A site built from a β-strand, its flanking loops and a helix poses a double chemical problem: a binder must satisfy polar backbone groups while also covering greasy side chains. Here that site belonged to a bacterial glycosyl transferase, and the binder was a 79-residue miniprotein. Every structure and binding outcome described below was computed rather than measured.

Target sequence: MSRGARWLANTDADSHVFPDWLAVQLALGADAVCGVVEVDDWSPHAPRVRHRYEAAYVDADGHAHIHGANLGVSARAYMRAGGFPPLPAHEDVALVRALEGTGADIAWSARSRVRTSSRRDPRARGGFGDYLRGLAADP

Starting binder: RRLFFGKHKLWIDPGSDNFFSYVRIGGNYLRLPPKDKDGDIILITIKTSSPNPDVAYRIEIERDDKGNIKRLKIYKEKQ

Predicted starting complex, target first:
Amino acid sequence: MSRGARWLANTDADSHVFPDWLAVQLALGADAVCGVVEVDDWSPHAPRVRHRYEAAYVDADGHAHIHGANLGVSARAYMRAGGFPPLPAHEDVALVRALEGTGADIAWSARSRVRTSSRRDPRARGGFGDYLRGLAADP
Amino acid sequence: RRLFFGKHKLWIDPGSDNFFSYVRIGGNYLRLPPKDKDGDIILITIKTSSPNPDVAYRIEIERDDKGNIKRLKIYKEKQ
Repeated sequence: MSRGARWLANTDADSHVFPDWLAVQLALGADAVCGVVEVDDWSPHAPRVRHRYEAAYVDADGHAHIHGANLGVSARAYMRAGGFPPLPAHEDVALVRALEGTGADIAWSARSRVRTSSRRDPRARGGFGDYLRGLAADP
Repeated sequence: RRLFFGKHKLWIDPGSDNFFSYVRIGGNYLRLPPKDKDGDIILITIKTSSPNPDVAYRIEIERDDKGNIKRLKIYKEKQ
């Protein structure tokens, strides 16, 4: 996977990265970058879902969100952490936890941004769509 | 100005540093990073389904002493 690469940048096929995505990740100077996501279109969801999302989501430096759709990591830190484990879901969380366990310097940055789909995909388990589905649950 | 490296266009943006270039990768329009020690070989992984990513792009950037792009190779790899 890392085959002489110095930086690994991960996104999802249904996400849109901005033109400066790589430059921002590299400019942060950390071993890894955990960025934020922006929702491209809320129209598939009730206004309650958007409200709950916006109330809970920390869109600021120092956030604690882990999104595979917006994850950068140096090849050295990636190899020290053991890389993405072969999990059916949450492999991004597992990698970030392993990076923490190896003492990697992780930038939790709101300057690194991707726009992602809020579409419901029945095959996309454990991802952003599942998170939004959870917010739709009526208390 | 537009230059071609294989099938990829390289667009040098006037009025910025002279090694700014844009390419299309995985349906995205990306600016190549400026010169630094960690930006010369980059792997972009794109997850297309619930299991592991099945598309990766490898970008190899070689620059001269002034930071201009001397050679650019872009490879699409299967996971």

In the starting model, the binder's fifth strand, from I41 to K47, paired backbone to backbone with the target between R6 and A13. Its fourth strand lay against target V17, P19 and W21. Each mutant carried one binder edit and was compared with the parent sequence, meaning the best design up to that point.

## Mutant 1: E77→I

Binder E77, on the seventh strand, had no lasting contact with the target. In the prediction, E77→I rendered the binder much stickier. The isoleucine rested against target M1, and binder P33 picked up target A23. A nonpolar side chain plausibly suited the methionine better than a carboxylate did. This mutant became the parent sequence.

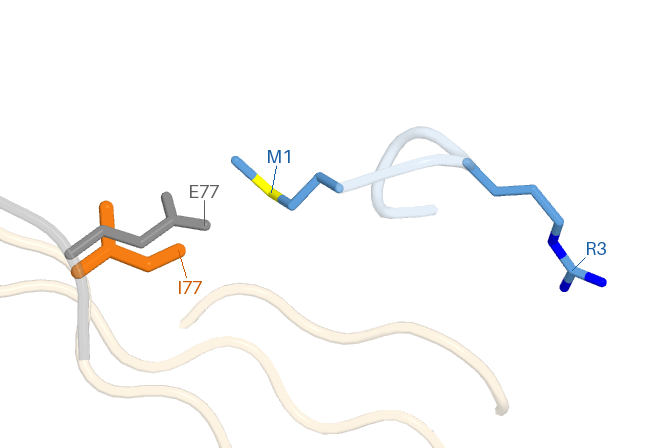
E77→I beside target M1 and R3, with the old side chain gray, the new one orange and target residues blue. Throughout, dashed lines are the polar contacts of just the one model drawn; the description keeps to bonds found in a majority of the models.

## Mutant 2: I41→V

Binder I41 lay against target G4 and A5 and made backbone hydrogen bonds to R6 and W7. The computed verdict on I41→V was reduced binding. Valine kept all these contacts, and binder T45 gained a hydrogen bond to target N10. The shorter side chain may have covered the loop less fully, though the contacts did not show it.

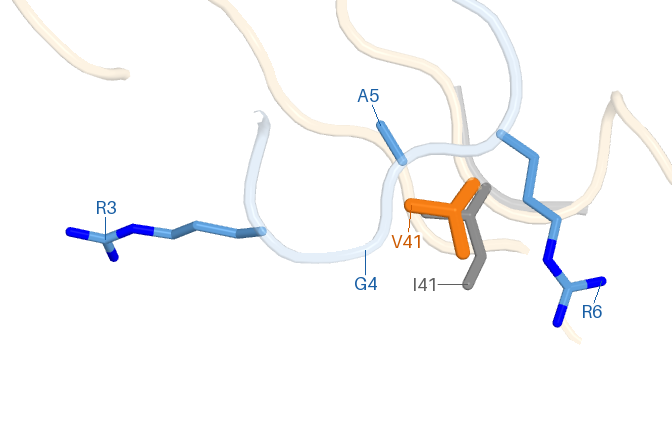
I41→V with target R3, G4, A5 and R6.

## Mutant 3: I41→Y

The same isoleucine, over target G4 and A5, was replaced by an aromatic residue. With I41→Y, predicted binding suffered badly. No reliable bound arrangement emerged. A large, rigid ring may have been hard to accommodate so close to the paired backbones.

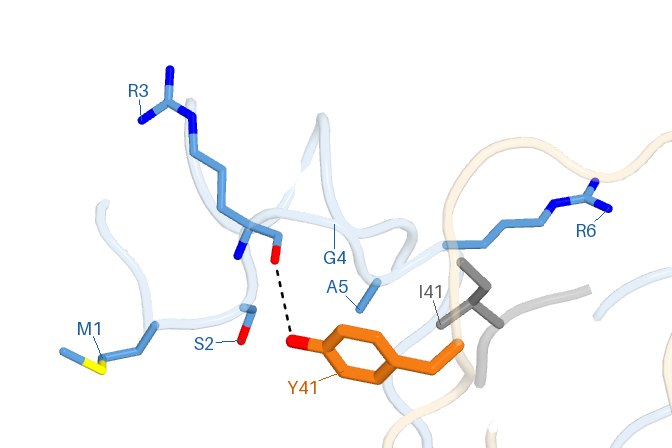
I41→Y with the target stretch from M1 to R6.

## Mutant 4: D36→F

Binder D36 sat in a loop and leaned on target L26. By the model's reckoning, the D36→F variant was a far weaker binder than the parent sequence. Phenylalanine retained L26 and also reached target R6 and W7, so the contacts did not explain the loss. Aspartate often helps shape a turn, and it may have done so here.

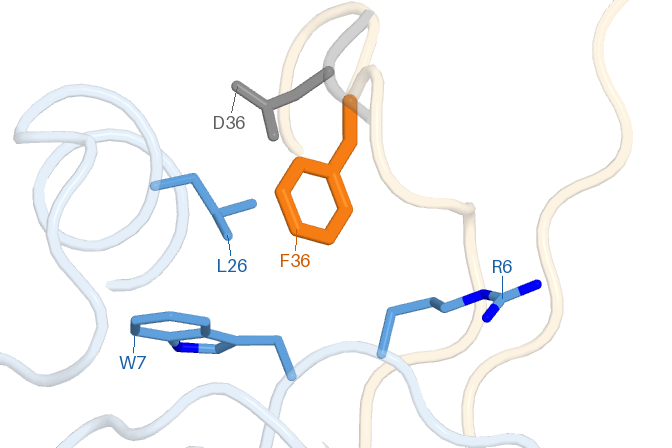
D36→F with target R6, W7 and L26.

## Mutant 5: D38→K

In the same binder loop, D38 only grazed target R6, W7, L26 and S74. D38→K left the modelled binder much less sticky. Lysine found no regular partner, and binder I42 lost its contact with target W7. Reversing the charge near target R6 probably turned an attraction into a repulsion.

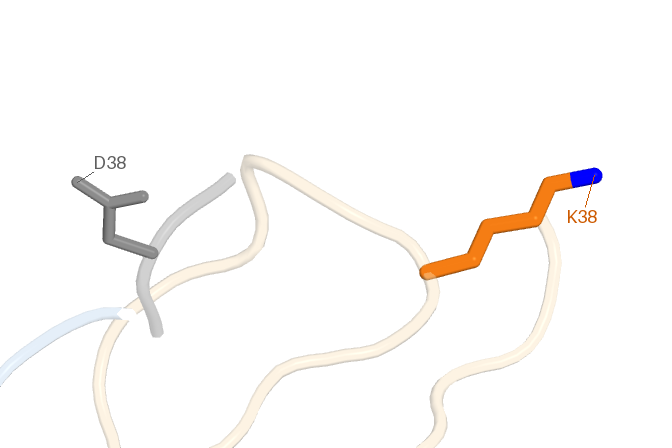
D38→K, with the old binder laid onto the new pose and no target residue close enough to draw.

## Mutant 6: R58→Y

Binder R58, on the sixth strand, hydrogen-bonded to the backbone of target R3. The predicted verdict on R58→Y was sharply reduced binding. Tyrosine lost that bond and merely brushed target G4 and A5, although binder T45 gained a hydrogen bond to target N10. Arginine's reach and multiple donors likely suited the loop's exposed carbonyls better.

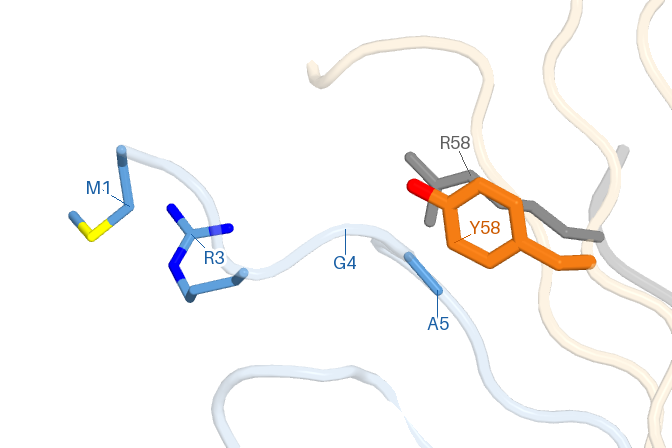
R58→Y with target M1, R3, G4 and A5.

## Mutant 7: I41→Q

Binder I41, still against target G4 and A5, was exchanged for a polar residue. On this edit, computed binding improved. Glutamine kept the backbone bonds to target R6 and W7 and lay along A5 and R6. Binder R58 now rested on target G4 and A5 and added a hydrogen bond to the G4 backbone, while binder I42 lost target W7.

Longer than valine, slimmer than tyrosine and unbranched near its backbone, glutamine may have covered the target while leaving room for the arginine. This mutant, carrying both I77 and Q41, became the parent sequence.

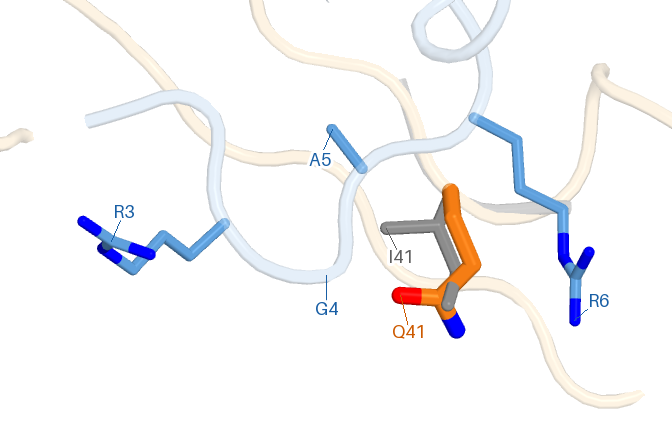
I41→Q with target R3, G4, A5 and R6.

## Mutant 8: Y29→R

Binder Y29, on the fourth strand, had only marginal contact with target F18 and P19. The model judged the Y29→R variant a much weaker binder than the parent sequence. Arginine was equally peripheral, but binder D36, D38 and Q41 lost their side-chain contacts with target L26, W7 and R6, respectively. These distant changes suggested that the tyrosine helped hold the binder's shape.

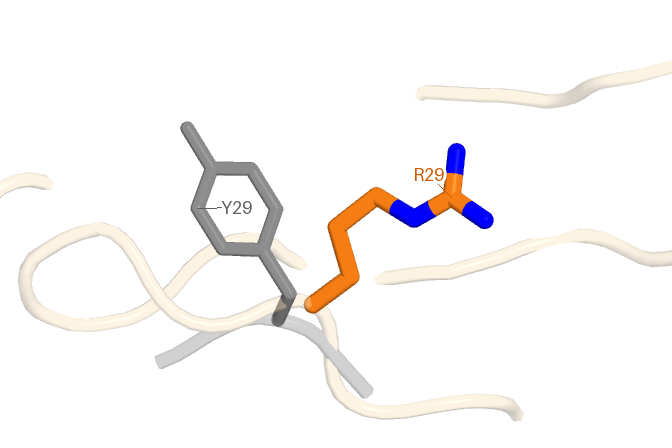
Y29→R, with no target residue near enough to draw.

## Mutant 9: T45→E

Binder T45 sat midway along the paired strand, its backbone bonded to target A9 and T11. T45→E was predicted to make the binder far less sticky. The complex could not be modelled with confidence. Threonine favors β-strands, whereas glutamate may have weakened this one and pushed a charge into the interface.

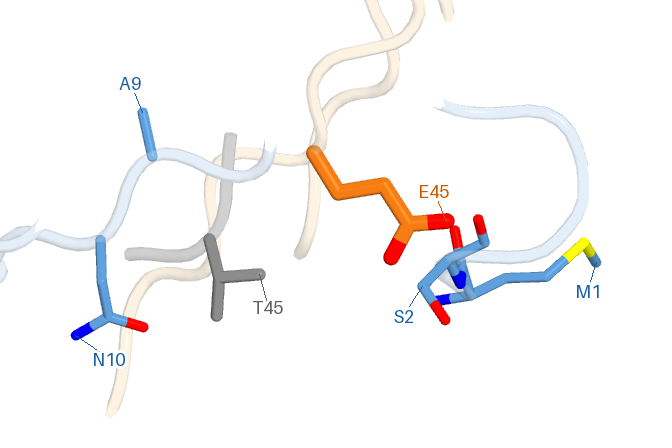
T45→E laid onto the earlier design's pose, with target M1, S2, A9 and N10.

## Mutant 10: P34→S

Binder P34, in a loop, lightly touched target A23. For P34→S, the computed verdict was reduced binding. Serine made no persistent contact, and binder D38 slipped off target W7. Proline's rigidity had probably helped to position the loop.

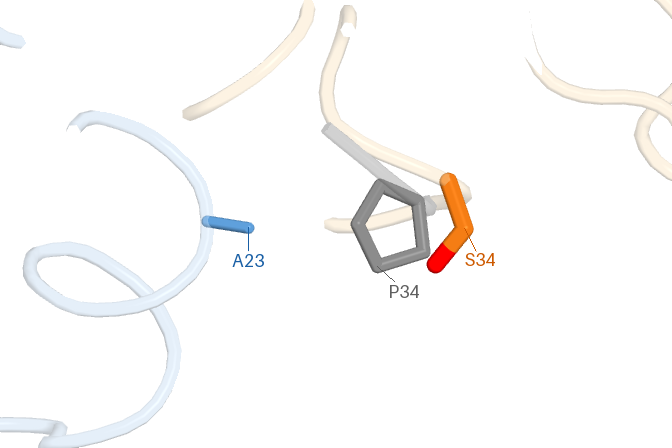
P34→S with target A23.

## Mutant 11: L43→Y

Binder L43 nestled against target S2 and L8, with backbone bonds to W7 and A9. Predicted binding suffered heavily with L43→Y. Tyrosine preserved these interactions and also lay against target M1, hydrogen-bonding to its backbone. The contacts alone did not account for the drop, but leucine's shape may simply have fitted better.

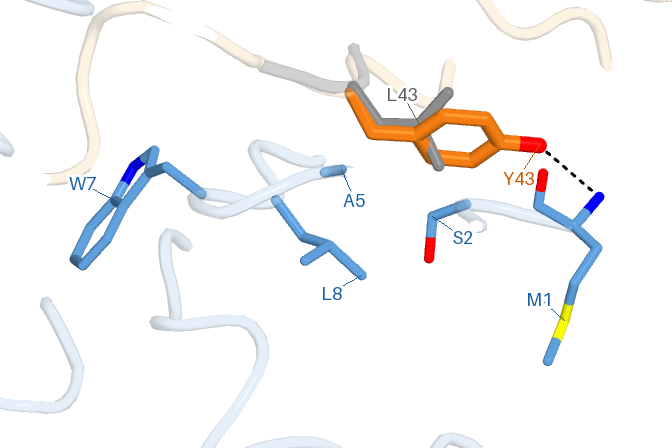
L43→Y with target M1, S2, A5, W7 and L8.

## Mutant 12: I42→K

Binder I42, on the opposite face of the strand, pressed against target L22. By the model's estimate, the I42→K variant was a far weaker binder than the parent sequence. It yielded no trustworthy pose. Burying a charged amine against the target's hydrophobic helix would likely have been costly.

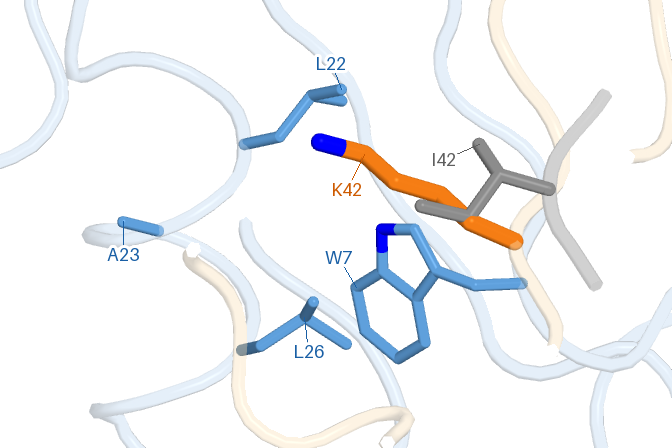
I42→K laid onto the earlier design's pose, with target W7, L22, A23 and L26.

## Mutant 13: L43→M

Binder L43, the partner of target S2 and L8, was swapped for a flexible residue of similar size. In the calculation, L43→M rendered the binder much less sticky. Its placement on the target was uncertain. Since methionine is also nonpolar, leucine's branched shape seemed to matter beyond its greasiness.

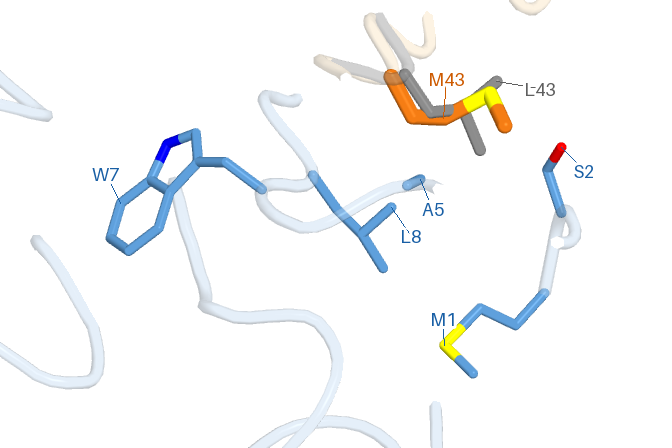
L43→M with target M1, S2, A5, W7 and L8.

## Mutant 14: I59→T

Binder I59, on the sixth strand, just skimmed target L22. The modelled verdict on I59→T was greatly reduced binding. No convincing complex formed. With so little direct contact at stake, the smaller, polar threonine may have disturbed the hydrophobic packing behind the binding strand.

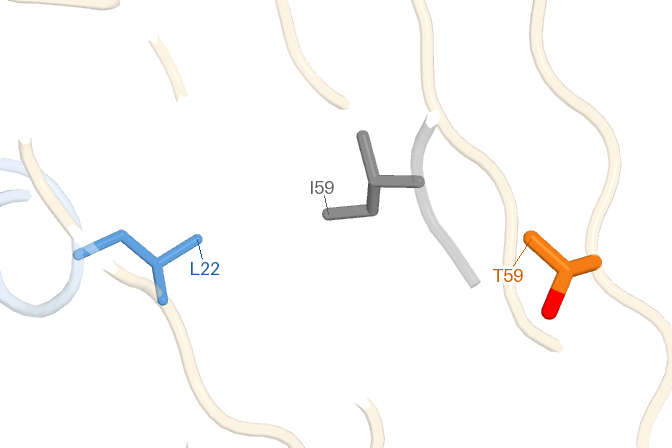
I59→T laid onto the earlier design's pose, with target L22.

## Mutant 15: L43→F

Binder L43, against target S2 and L8, was replaced by a ring without a hydroxyl. With L43→F, binding was expected to suffer severely. The model settled on no dependable arrangement. Alongside tyrosine and methionine, this suggested a spot that preferred leucine's compact fork to either a ring or a straight chain.

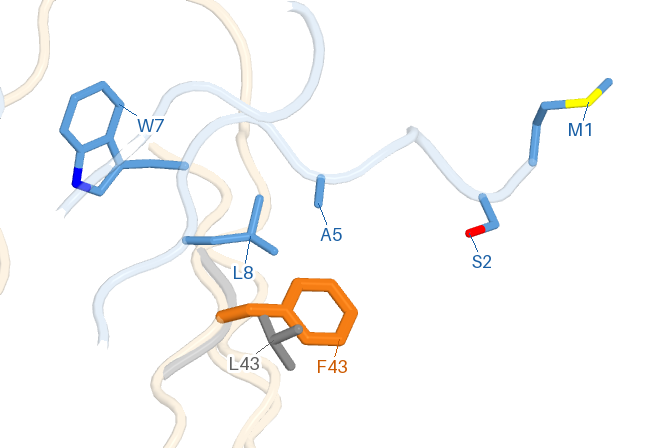
L43→F with target M1, S2, A5, W7 and L8.

## Mutant 16: Y22→F

Binder Y22, on the third strand, sat at the fringe of target P19. The Y22→F variant was computed to be a much weaker binder than the parent sequence. Phenylalanine touched P19 just as faintly, and binder D36 lost target L26. The contacts gave no clear reason why removing a hydroxyl cost so much.

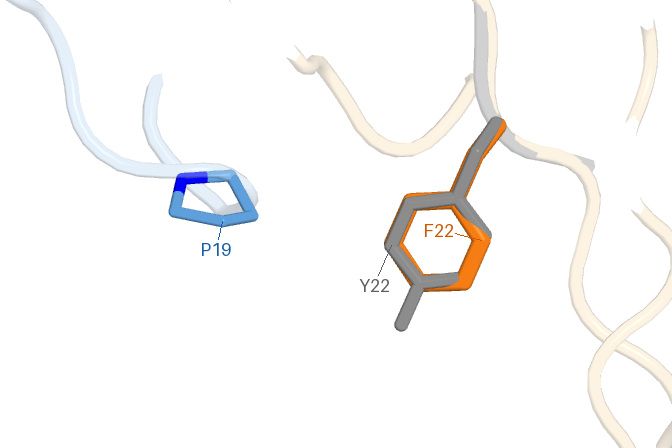
Y22→F with target P19.

## The resulting design

The best design was mutant 7, which combined E77→I and I41→Q. It gave a confident model and was predicted to bind far better than the starting binder.

Final binder: RRLFFGKHKLWIDPGSDNFFSYVRIGGNYLRLPPKDKDGDQILITIKTSSPNPDVAYRIEIERDDKGNIKRLKIYKIKQ

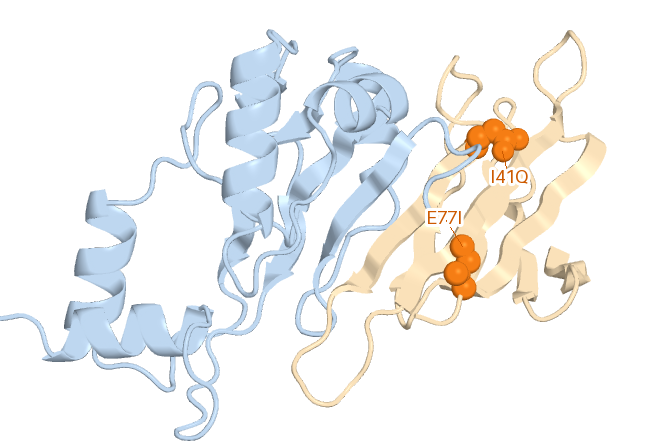
The final complex, with the target pale blue, the binder pale orange and the side chains that differ from the start as orange spheres.

## What the target wanted

The predictions favored an intact strand pairing, with binder Q41, L43, T45 and K47 bonded to the target backbone from R6 to A13. Along that strand, they favored leucine at 43 against target L8, threonine at 45, and nonpolar isoleucine at 42 against target L22. Glutamine did best among the residues tried at 41, beside an arginine at 58 that bonded to the backbone of target R3 and G4. Isoleucine beat glutamate at 77, although its contact with target M1 was not a steady feature of the final model.

Other binder contacts went untested: K47 formed a salt bridge with target E91, I44 lay on L22, I46 on T11 to A13, and N28, L30 and R31 engaged the stretch from V17 to W21.

The predictions disfavored rings at binder positions 36, 41, 43 and 58, and charges at 42 and 45. They also favored keeping binder Y22, Y29, P34, D38 and I59, which had little contact with the target yet were costly to replace. Extra contacts alone were no guarantee of better predicted binding.